# Reading an antibody interface with an Actinomycetes toxin

The starting design was an antibody Fv modelled against the toxin component of a toxin-antitoxin system from Actinomycetes. It sat with CDR-H2 across the target's strands and a neighbouring helix, while CDR-H3 and CDR-L3 met an acidic loop.

Target sequence: MGFLKSAWKHGFTREDIDHALNNPVTVHYFDGYVIVVGPSRSGHLIEVGVNDDDFVFHAMSAREKFLRRN

Starting Fv: VH: EVQLLESGGGLVQPGGSLRLSCAASGFTVEDGSISWVRQAPGKGLEWVSSIRNVIRMTYYADSVKGRFTISRDNSKNTLYLQMNSLRAEDTAVYYCARPSGSPSDGRHSRDVWGQGTTVTVSS VL: QAVLTQPASLSASPGASASLTCTLRSGINVGDYRIYWYQQKPGSPPQYLLRYKSDSDKQQGSGVPSRFSGSKDASANAGILLISGLQSEDEADYYCMIKHGGGLVFGGGTKLTVL

Backbone model:
Amino acid sequence: MGFLKSAWKHGFTREDIDHALNNPVTVHYFDGYVIVVGPSRSGHLIEVGVNDDDFVFHAMSAREKFLRRN
Amino acid sequence: EVQLLESGGGLVQPGGSLRLSCAASGFTVEDGSISWVRQAPGKGLEWVSSIRNVIRMTYYADSVKGRFTISRDNSKNTLYLQMNSLRAEDTAVYYCARPSGSPSDGRHSRDVWGQGTTVTVSS
Amino acid sequence: QAVLTQPASLSASPGASASLTCTLRSGINVGDYRIYWYQQKPGSPPQYLLRYKSDSDKQQGSGVPSRFSGSKDASANAGILLISGLQSEDEADYYCMIKHGGGLVFGGGTKLTVL
């Protein structure tokens, strides 16, 4: 699994990102990427951006707009 | 050199099963989204199924849901399409494909299609 | 309504230009999508020509002549493949494609005849 530099901007670890991707709560679809909402290892909800080639480009605390149902 | 090679096509009766394989070389099936696309004789291209590695998602066209299963074996660098309950309308050339993406390293920007494997479903 | 609509056929003269359209259904906007274009000749797999989202986000396929280009018509909600300086070998089927809903969506294809 690949990571772009932007994935680290908000300080989440690879292990927290992996945990969220393995335990998705919601998935939001966009052109060329998806936003996966899932828990960090501590249970904190994070949003993870994954592009078409499955590179993680974004990870931060989940924003309210992604906590609603699809 | 990046390549995809399909195999496992053949003649099968309605209600039968086949397993198609798609062997990758020059890149790993772990890195990206790979799809099965089919083309019935004299018809257009129809998406069948896709598999995403990182988000561990599989996707199916409505026409094949519940009958077809996409999977991968990373140790063999190979993608599979298990086809059950086959129907005459499943008769087609089956391609595996990785459309170009927007990767930073350039290897994922290559569009790759195999030569196809033919499935014929006939009494 | 189909997600992508292409005219079934188009004819043009050698040396002229052909403009092939790929119209997205209402409810989705061509501006949000990268449009892929493929050429297919009988007995062969599809061949990647190019993809286009914007002038800063586009890609020409390896070995594809520059007389093939992509664009969009936002008012028609359509992607466009332009083929200039038409040659007899350009006679083929042409498909557009988008990544949508986790999968791929193809148009029905346009048979281009060079007369």

Numbering runs sequentially along each chain and follows no antibody scheme. Binder residues carry a VH or VL label, and unlabelled residues belong to the target. All structures and binding outcomes here were estimated by computation, and none was measured.

In CDR-H2, VH Val54 and VH Ile55 rested on target Val50, VH Arg56 reached Asn22, VH Tyr59 lay against Tyr29, and VH Arg52 paired with Asp54. From the other loops, VH Ser102 met Asp53, VH His108 touched Phe55, and VL Lys99 leaned on Asp52. Each candidate was built on and compared with the best design so far, called the reference, which at first was this Fv.

## CDR-H2 and the edges of the acidic loop

The first candidate carried VH Ile55→Leu, at a CDR-H2 position that packed against target Val50. It was a poorer predicted binder, and the model could not place it with confidence. Leucine is as large as isoleucine but branches one carbon farther out, so the result suggests that this hydrophobic patch was sensitive to shape.

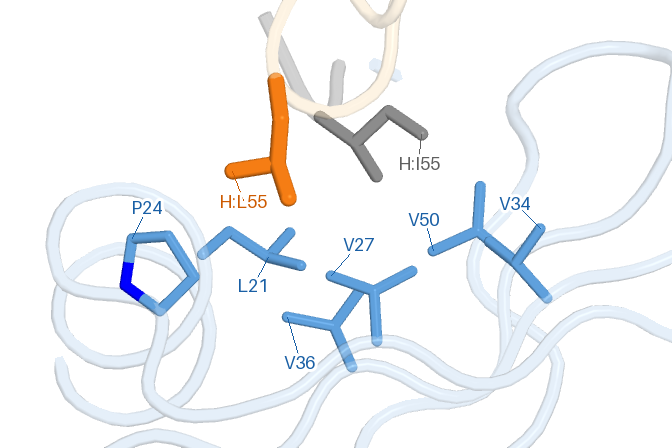
VH Ile55→Leu is shown with the old side chain in gray, the new one in orange, and target residues including Val27, Val36 and Val50 in blue. Here and below, any dashes link polar atoms that lie close in one sampled model; the description keeps to bonds found in a majority of the models.

VH Asn53→Arg + VH Gly101→His changed a CDR-H2 residue that only grazed target Asp54 and a CDR-H3 residue that only grazed Asp53. The pair gave a predicted loss. No reliable pose emerged, so neither mutation could be singled out. Adding a positive charge near the acidic loop was evidently no guarantee of improvement.

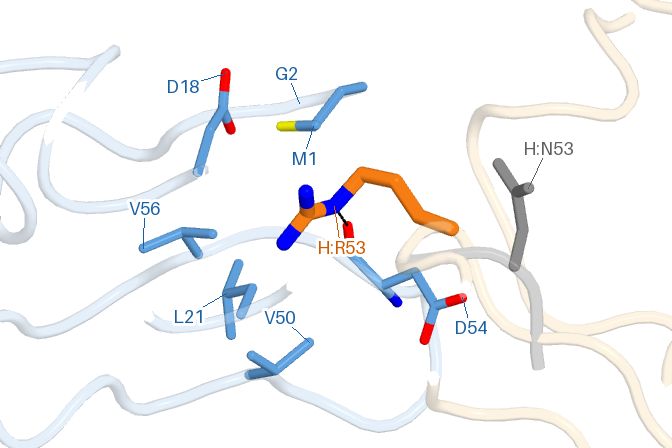
VH Asn53→Arg is shown among target residues including Met1, Asp18, Val50 and Asp54.

In CDR-L3, VL Lys99→Arg replaced the lysine resting on target Asp52. Predicted binding was essentially unchanged, and the reference kept its lysine. The arginine preserved the packing and added a salt bridge to Asp52. Either cation probably complemented that carboxylate adequately, leaving little for the explicit ion pair to add.

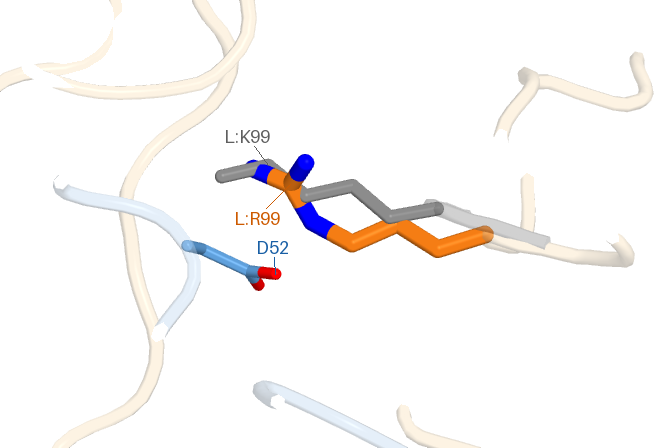
VL Lys99→Arg is shown beside target Asp52.

VH Arg56→Tyr + VH Pro103→Asp altered the CDR-H2 arginine that hydrogen-bonded to target Asn22 and a CDR-H3 proline with no consistent contact. This candidate was a poorer predicted binder, with an uncertain pose. Losing the arginine's reach, freeing the loop from proline's constraint, or bringing a carboxylate toward an acidic surface could each have contributed.

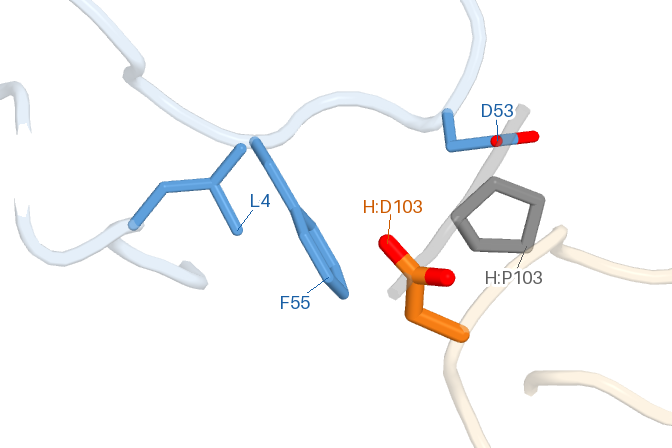
VH Pro103→Asp is shown with target Leu4, Asp53 and Phe55.

The CDR-H1 mutation VH Ser33→Pro replaced a serine that had no lasting contact with the target. The prediction stayed about level, so the mutation was not retained. The proline ring did settle against Asp52 and Asp54, but a nonpolar ring offers carboxylates no hydrogen bonds, which may be why the added contact counted for little.

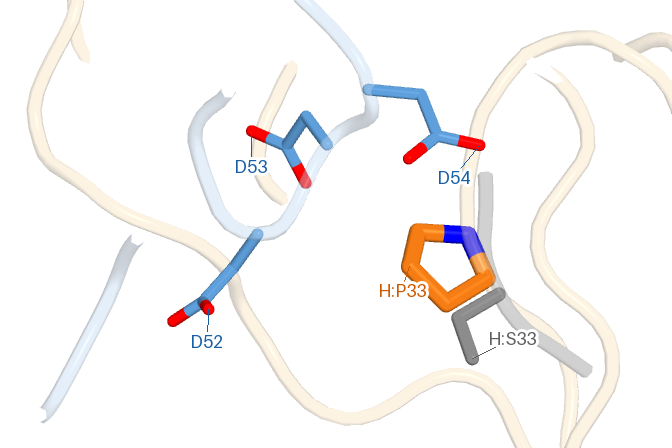
VH Ser33→Pro is shown next to target Asp52, Asp53 and Asp54.

Back in CDR-H2, VH Val54→Arg put a long cation where valine had touched target Met1, Val50 and Asp54. There was no clear predicted gain or loss, and valine stayed. The arginine still touched Met1 and formed a salt bridge with Asp18 as the pose shifted. VH Met57 now met Tyr29, VL Arg34 met Phe55, VH Arg56 moved its hydrogen bond to the backbone of Asn22, and VL Lys99 left Asp52. This looked like an even trade between arrangements.

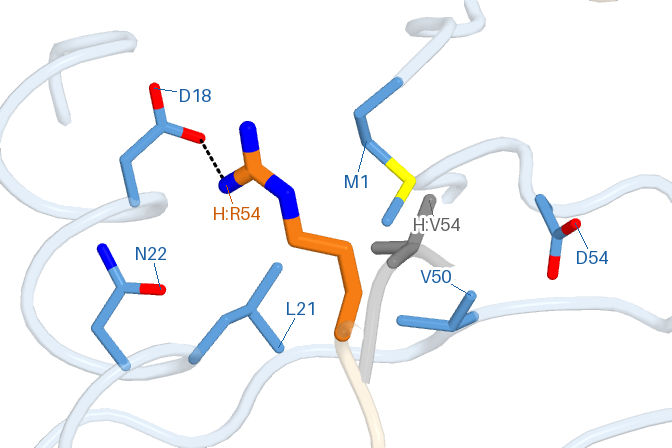
VH Val54→Arg is shown with target residues including Met1, Asp18, Val50 and Asp54.

VH Asn53→Gly + VH His108→Asn removed a side chain that brushed target Asp54 and exchanged the CDR-H3 ring that lay on Phe55. A predicted loss followed, without a dependable model of the complex. Glycine may have loosened CDR-H2, or the smaller asparagine may have covered Phe55 less well, but the two effects were not separated.

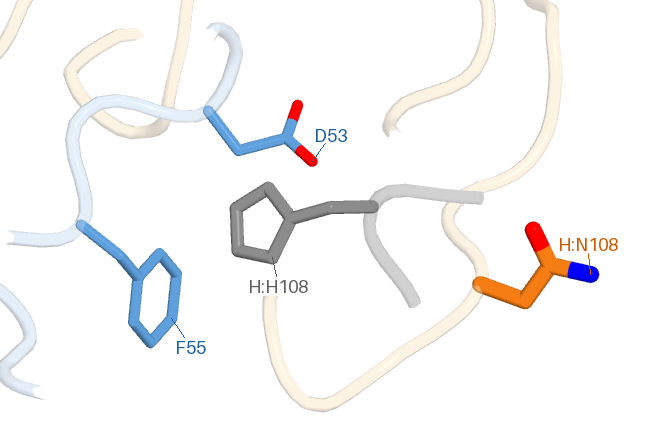
VH His108→Asn is shown near target Asp53 and Phe55, with the variant laid onto the earlier design's pose.

VL Lys99→Asp reversed the charge of the residue packed against target Asp52. The result was a poorer predicted binder that could not be confidently positioned. Since lysine and arginine had performed alike here, repulsion between neighbouring carboxylates was a plausible cause.

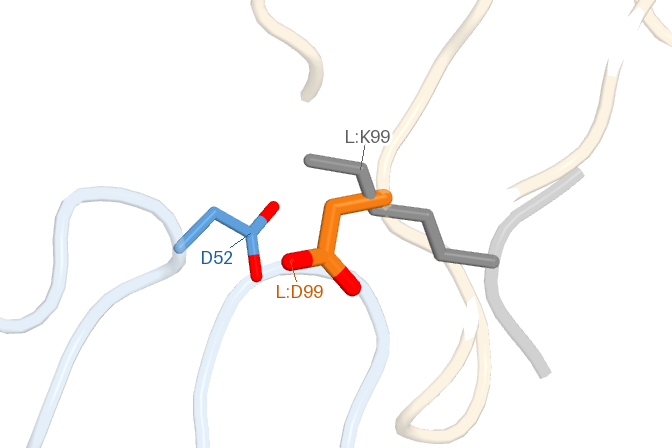
VL Lys99→Asp is shown facing target Asp52.

## CDR-H3 and the target's aspartates

VH Gly101→Arg introduced a side chain where the CDR-H3 glycine had scarcely reached target Asp53. It produced a large predicted gain and became the reference. The arginine hydrogen-bonded to the backbone of Asp53 and packed against both Asp53 and Phe55. Elsewhere, the backbone of VH Ser33 bonded to Asp54, VH Arg56 packed against Asn22, and VH Pro103 met Leu4. The likely benefit was filling unused space with a hydrogen-bond donor suited to this oxygen-rich loop.

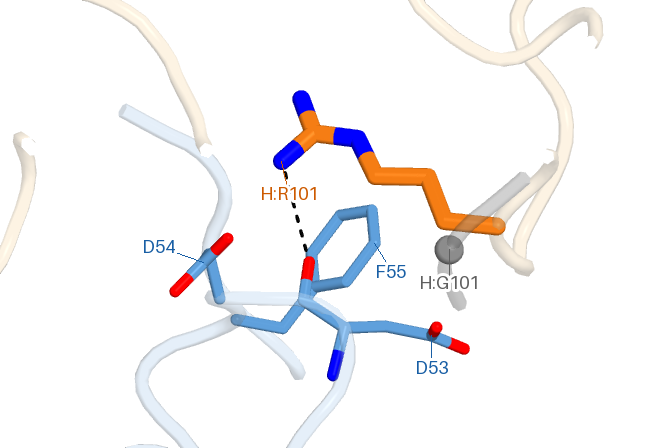
VH Gly101→Arg is shown with target Asp53, Asp54 and Phe55, with the old binder laid onto the new pose.

VH Arg101→Gly + VH Arg107→Gly took that arginine off Asp53 and Phe55 and removed another that had no stable target contact at this stage. The predicted loss was large. The restored glycine only skimmed Asp53, VH Pro103 lost Leu4 and Phe55, and the framework residue VL Arg51 lost a salt bridge to Asp53. Undoing the previous mutation could account for much of this, although a contribution from VH position 107 remained possible.

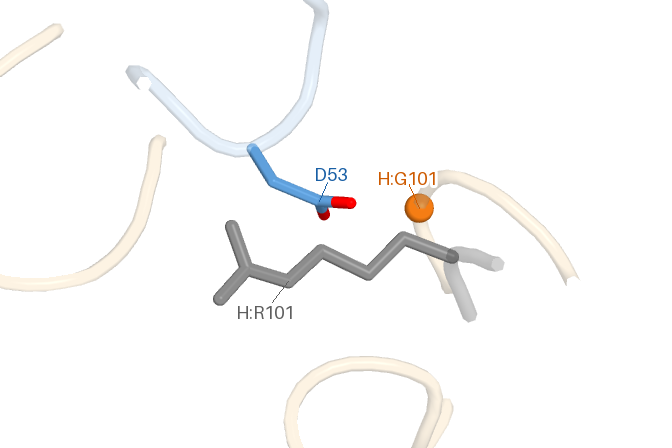
VH Arg101→Gly is shown near target Asp53, with the old binder laid onto the new pose.

VH Ser100→Tyr + VL Asp32→Gly changed a CDR-H3 serine in marginal contact with target Asp53 and a CDR-L1 aspartate lying close to the like-charged Asp31. This was a better predicted binder, and both mutations were carried forward. The tyrosine still hardly touched Asp53, while the glycine lightly met Asp31, Gly32 and Asp52. VH Ser102 gained a hydrogen bond to Asp53 and, along with VH Ser104, packed against Phe55. Hydrogen bonds from VH Ser33 to Asp54 and from VH Arg52 to the Asn51 backbone disappeared. Relief of charge repulsion and a resettling of CDR-H3 were both plausible, but neither mutation was tested alone.

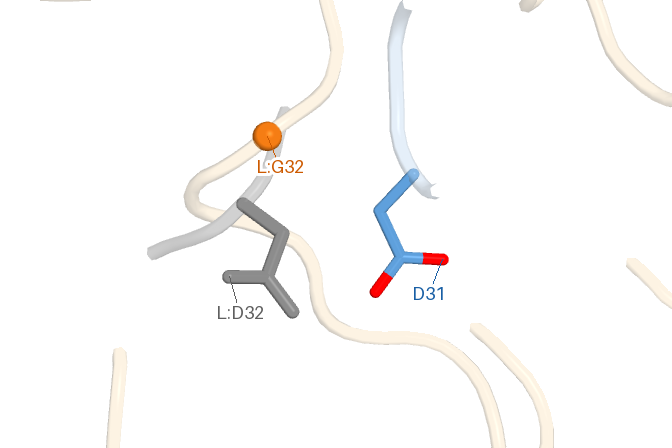
VL Asp32→Gly is shown opposite target Asp31.

VH Arg52→Asp reversed the charge of the CDR-H2 residue that formed a salt bridge with target Asp54. The outcome was a predicted gain, making this the new reference. The aspartate itself made no persistent contact. However, VH Arg56 exchanged its packing on Asn22 for packing on Leu21 and a salt bridge to Asp18, and VH Arg101 settled against Asp54. Removing the bulky arginine may have let these other side chains sit better, so the benefit appeared to be indirect.

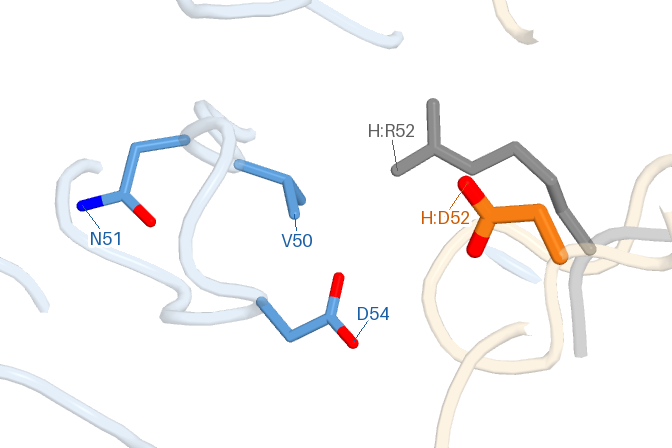
VH Arg52→Asp is shown with target Val50, Asn51 and Asp54.

## CDR-L1 and the strand-facing side of CDR-H2

VH Tyr59→Phe + VL Arg34→Phe altered two polar contacts. The tyrosine had packed against and hydrogen-bonded to target Tyr29. The CDR-L1 arginine had lain on Asp52 and Asp53, holding Asp52 through a salt bridge and a backbone hydrogen bond. Together the mutations gave a predicted loss. VH Phe59 kept only the packing on Tyr29, and VL Phe34 barely reached Asp53. VH Arg101 also lost its packing on Asp54, as did VL Tyr33 on Gly32. Phenylalanine could supply neither side chain's polar interactions, which probably mattered, though the share of each mutation was unknown.

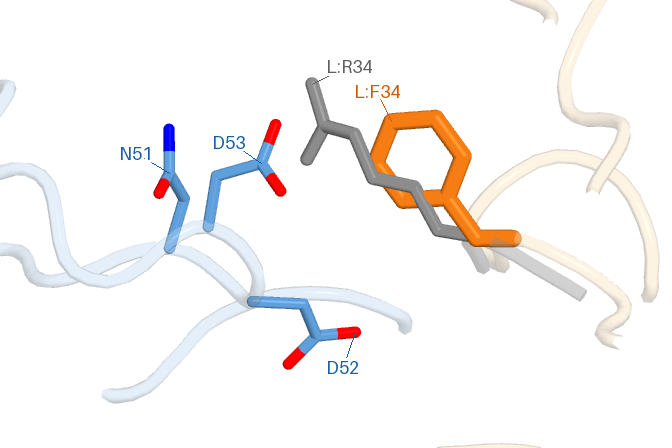
VL Arg34→Phe is shown alongside target Asn51, Asp52 and Asp53.

VL Tyr33→Thr shortened a CDR-L1 residue that hydrogen-bonded to target Asp31 and covered Asp31 and Gly32. The candidate was a poorer predicted binder. Threonine made no steady contact, and the backbone hydrogen bonds from VL Asn29 to Asp31 and VL Arg34 to Asp52 were lost, along with the packing of VH Arg101 on Asp54. A hydroxyl alone was apparently insufficient, and the ring's reach probably helped hold CDR-L1 against the target.

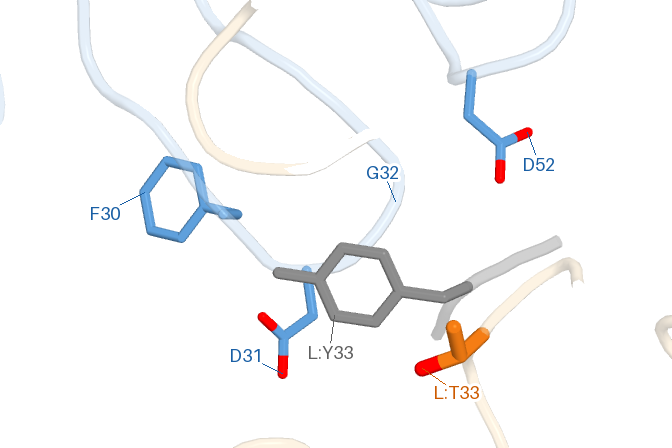
VL Tyr33→Thr is shown with target Phe30, Asp31, Gly32 and Asp52.

VH Val54→Phe + VL Ile28→Tyr enlarged the valine on target Met1, Val50 and Asp54 and a CDR-L1 isoleucine at the fringe of Asp31. Predicted binding held roughly steady, and neither was adopted. The phenylalanine touched Met1 and Asp54, while the tyrosine stayed peripheral. VH Met57 gained Pro24 and VH Arg56 packed against Asn22, but that arginine left Asp18 and Leu21, and VH Tyr59 lost its hydrogen bond to Tyr29. As before, extra bulk seemed to redistribute contacts without a net benefit.

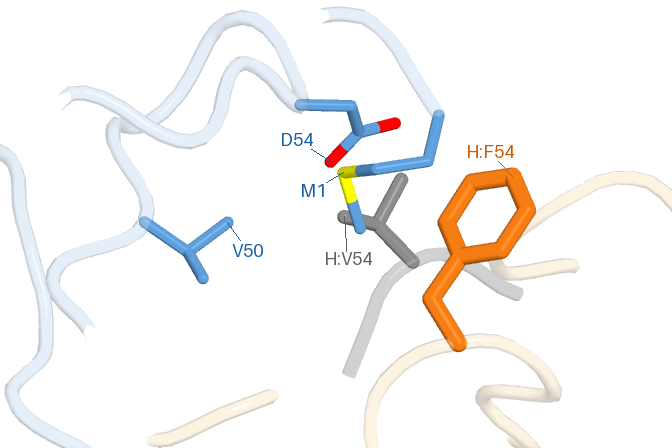
VH Val54→Phe is shown with target Met1, Val50 and Asp54.

## The VH arginines at the acidic loop and helix

VH Arg107→Asn replaced a CDR-H3 arginine that by now hydrogen-bonded to the backbone of target Asp53 and Asp54 and rested on Phe55. The prediction hardly moved, and the reference was kept. Asparagine had no regular contact with the target, and VH Arg101 lost its salt bridge to Asp54. The contacts did not explain why these losses were tolerated.

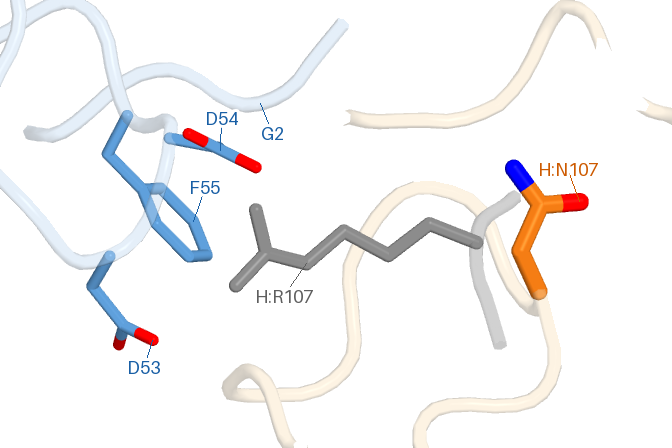
VH Arg107→Asn is shown with target Gly2, Asp53, Asp54 and Phe55.

VH Arg101→Asn exchanged the arginine that packed against and formed a salt bridge with target Asp54. It was a comparable predicted binder, so arginine remained. Asparagine preserved the packing and offered Asp54 a hydrogen bond instead. Read alongside the glycine variants, this suggested that a polar side chain reaching the loop mattered more than positive charge, at least in this background.

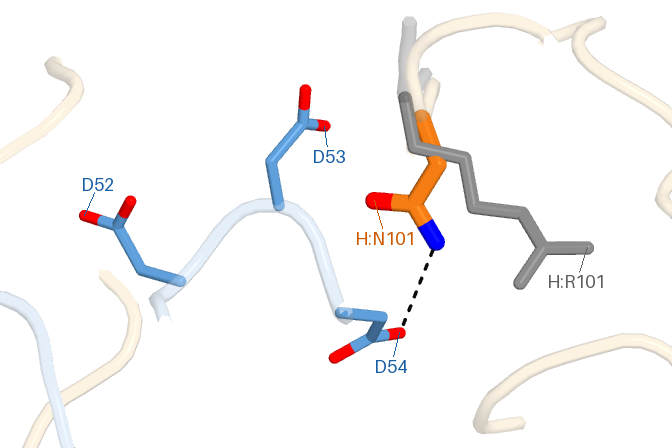
VH Arg101→Asn is shown beside target Asp52, Asp53 and Asp54.

VH Arg56→Glu + VH Ser102→Arg changed both the helix contact and the loop contact. The arginine had engaged target Asp18, Leu21 and Asn22, while the serine had bonded to Asp53 through backbone and side chain and touched Phe55. A large predicted loss resulted, with no trustworthy pose. Glutamate may have been repelled by Asp18, and arginine may have been too large for the serine's niche, but either or both could have been responsible.

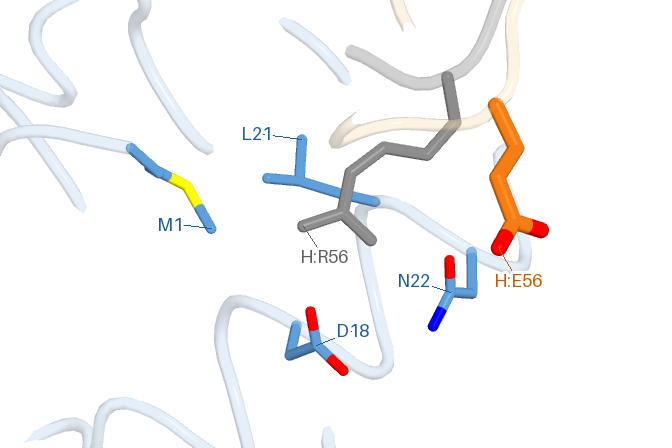
VH Arg56→Glu is shown near target Met1, Asp18, Leu21 and Asn22, with the variant laid onto the earlier design's pose.

## The whole interface

The best design overall carried VH Arg52→Asp + VH Ser100→Tyr + VH Gly101→Arg + VL Asp32→Gly. It was a far better predicted binder than the start, and its interface was modelled with confidence.

Final Fv: VH: EVQLLESGGGLVQPGGSLRLSCAASGFTVEDGSISWVRQAPGKGLEWVSSIDNVIRMTYYADSVKGRFTISRDNSKNTLYLQMNSLRAEDTAVYYCARPYRSPSDGRHSRDVWGQGTTVTVSS VL: QAVLTQPASLSASPGASASLTCTLRSGINVGGYRIYWYQQKPGSPPQYLLRYKSDSDKQQGSGVPSRFSGSKDASANAGILLISGLQSEDEADYYCMIKHGGGLVFGGGTKLTVL

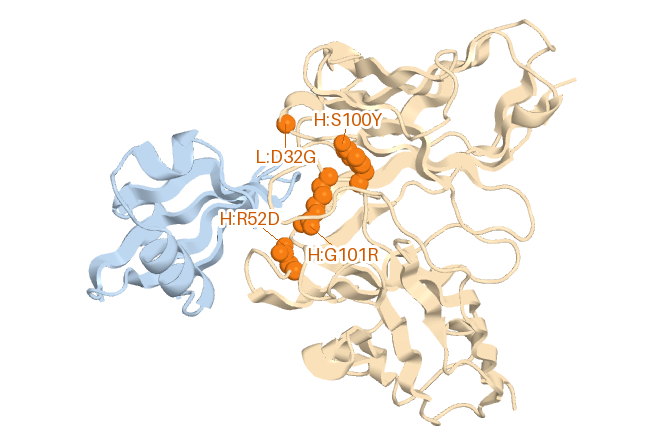
The whole final complex is shown with the target in pale blue, the binder in pale orange, and the side chains that differ from the start as orange spheres.

The predictions favored hydrogen-bond donors and selected cations around target Asp52, Asp53 and Asp54, together with packing on Phe55. VH position 101 did best with a polar side chain that reached the loop, whether arginine or asparagine. The small VH Ser102 and VH Ser104 lay against Phe55, while VL Arg34, VL Arg51 and a lysine or arginine at VL position 99 complemented the aspartates. Near target Asp31, the favored arrangement kept the ring and hydroxyl of VL Tyr33 and had glycine in place of VL Asp32, a change assessed only together with VH Tyr100.

On the strands and helix, the predictions favored the β-branched VH Ile55 against Val36 and Val50. The best design also kept VH Met57 on Val27, VH Tyr59 on Tyr29, and VH Arg56 across Asp18, Leu21 and Asn22, although the methionine was never varied and the other two changed only in paired mutations. VH positions 54 and 107 were more permissive.

The predictions argued against an acid at VL position 99, glycine at VH position 101, leucine at VH position 55 and a short replacement for VL Tyr33, and less directly against an acid facing target Asp18. They did not reward positive charge everywhere: aspartate was preferred to a salt-bridging arginine at VH position 52. Even against this acidic surface, an ion pair appeared useful only when the surrounding contacts also fitted.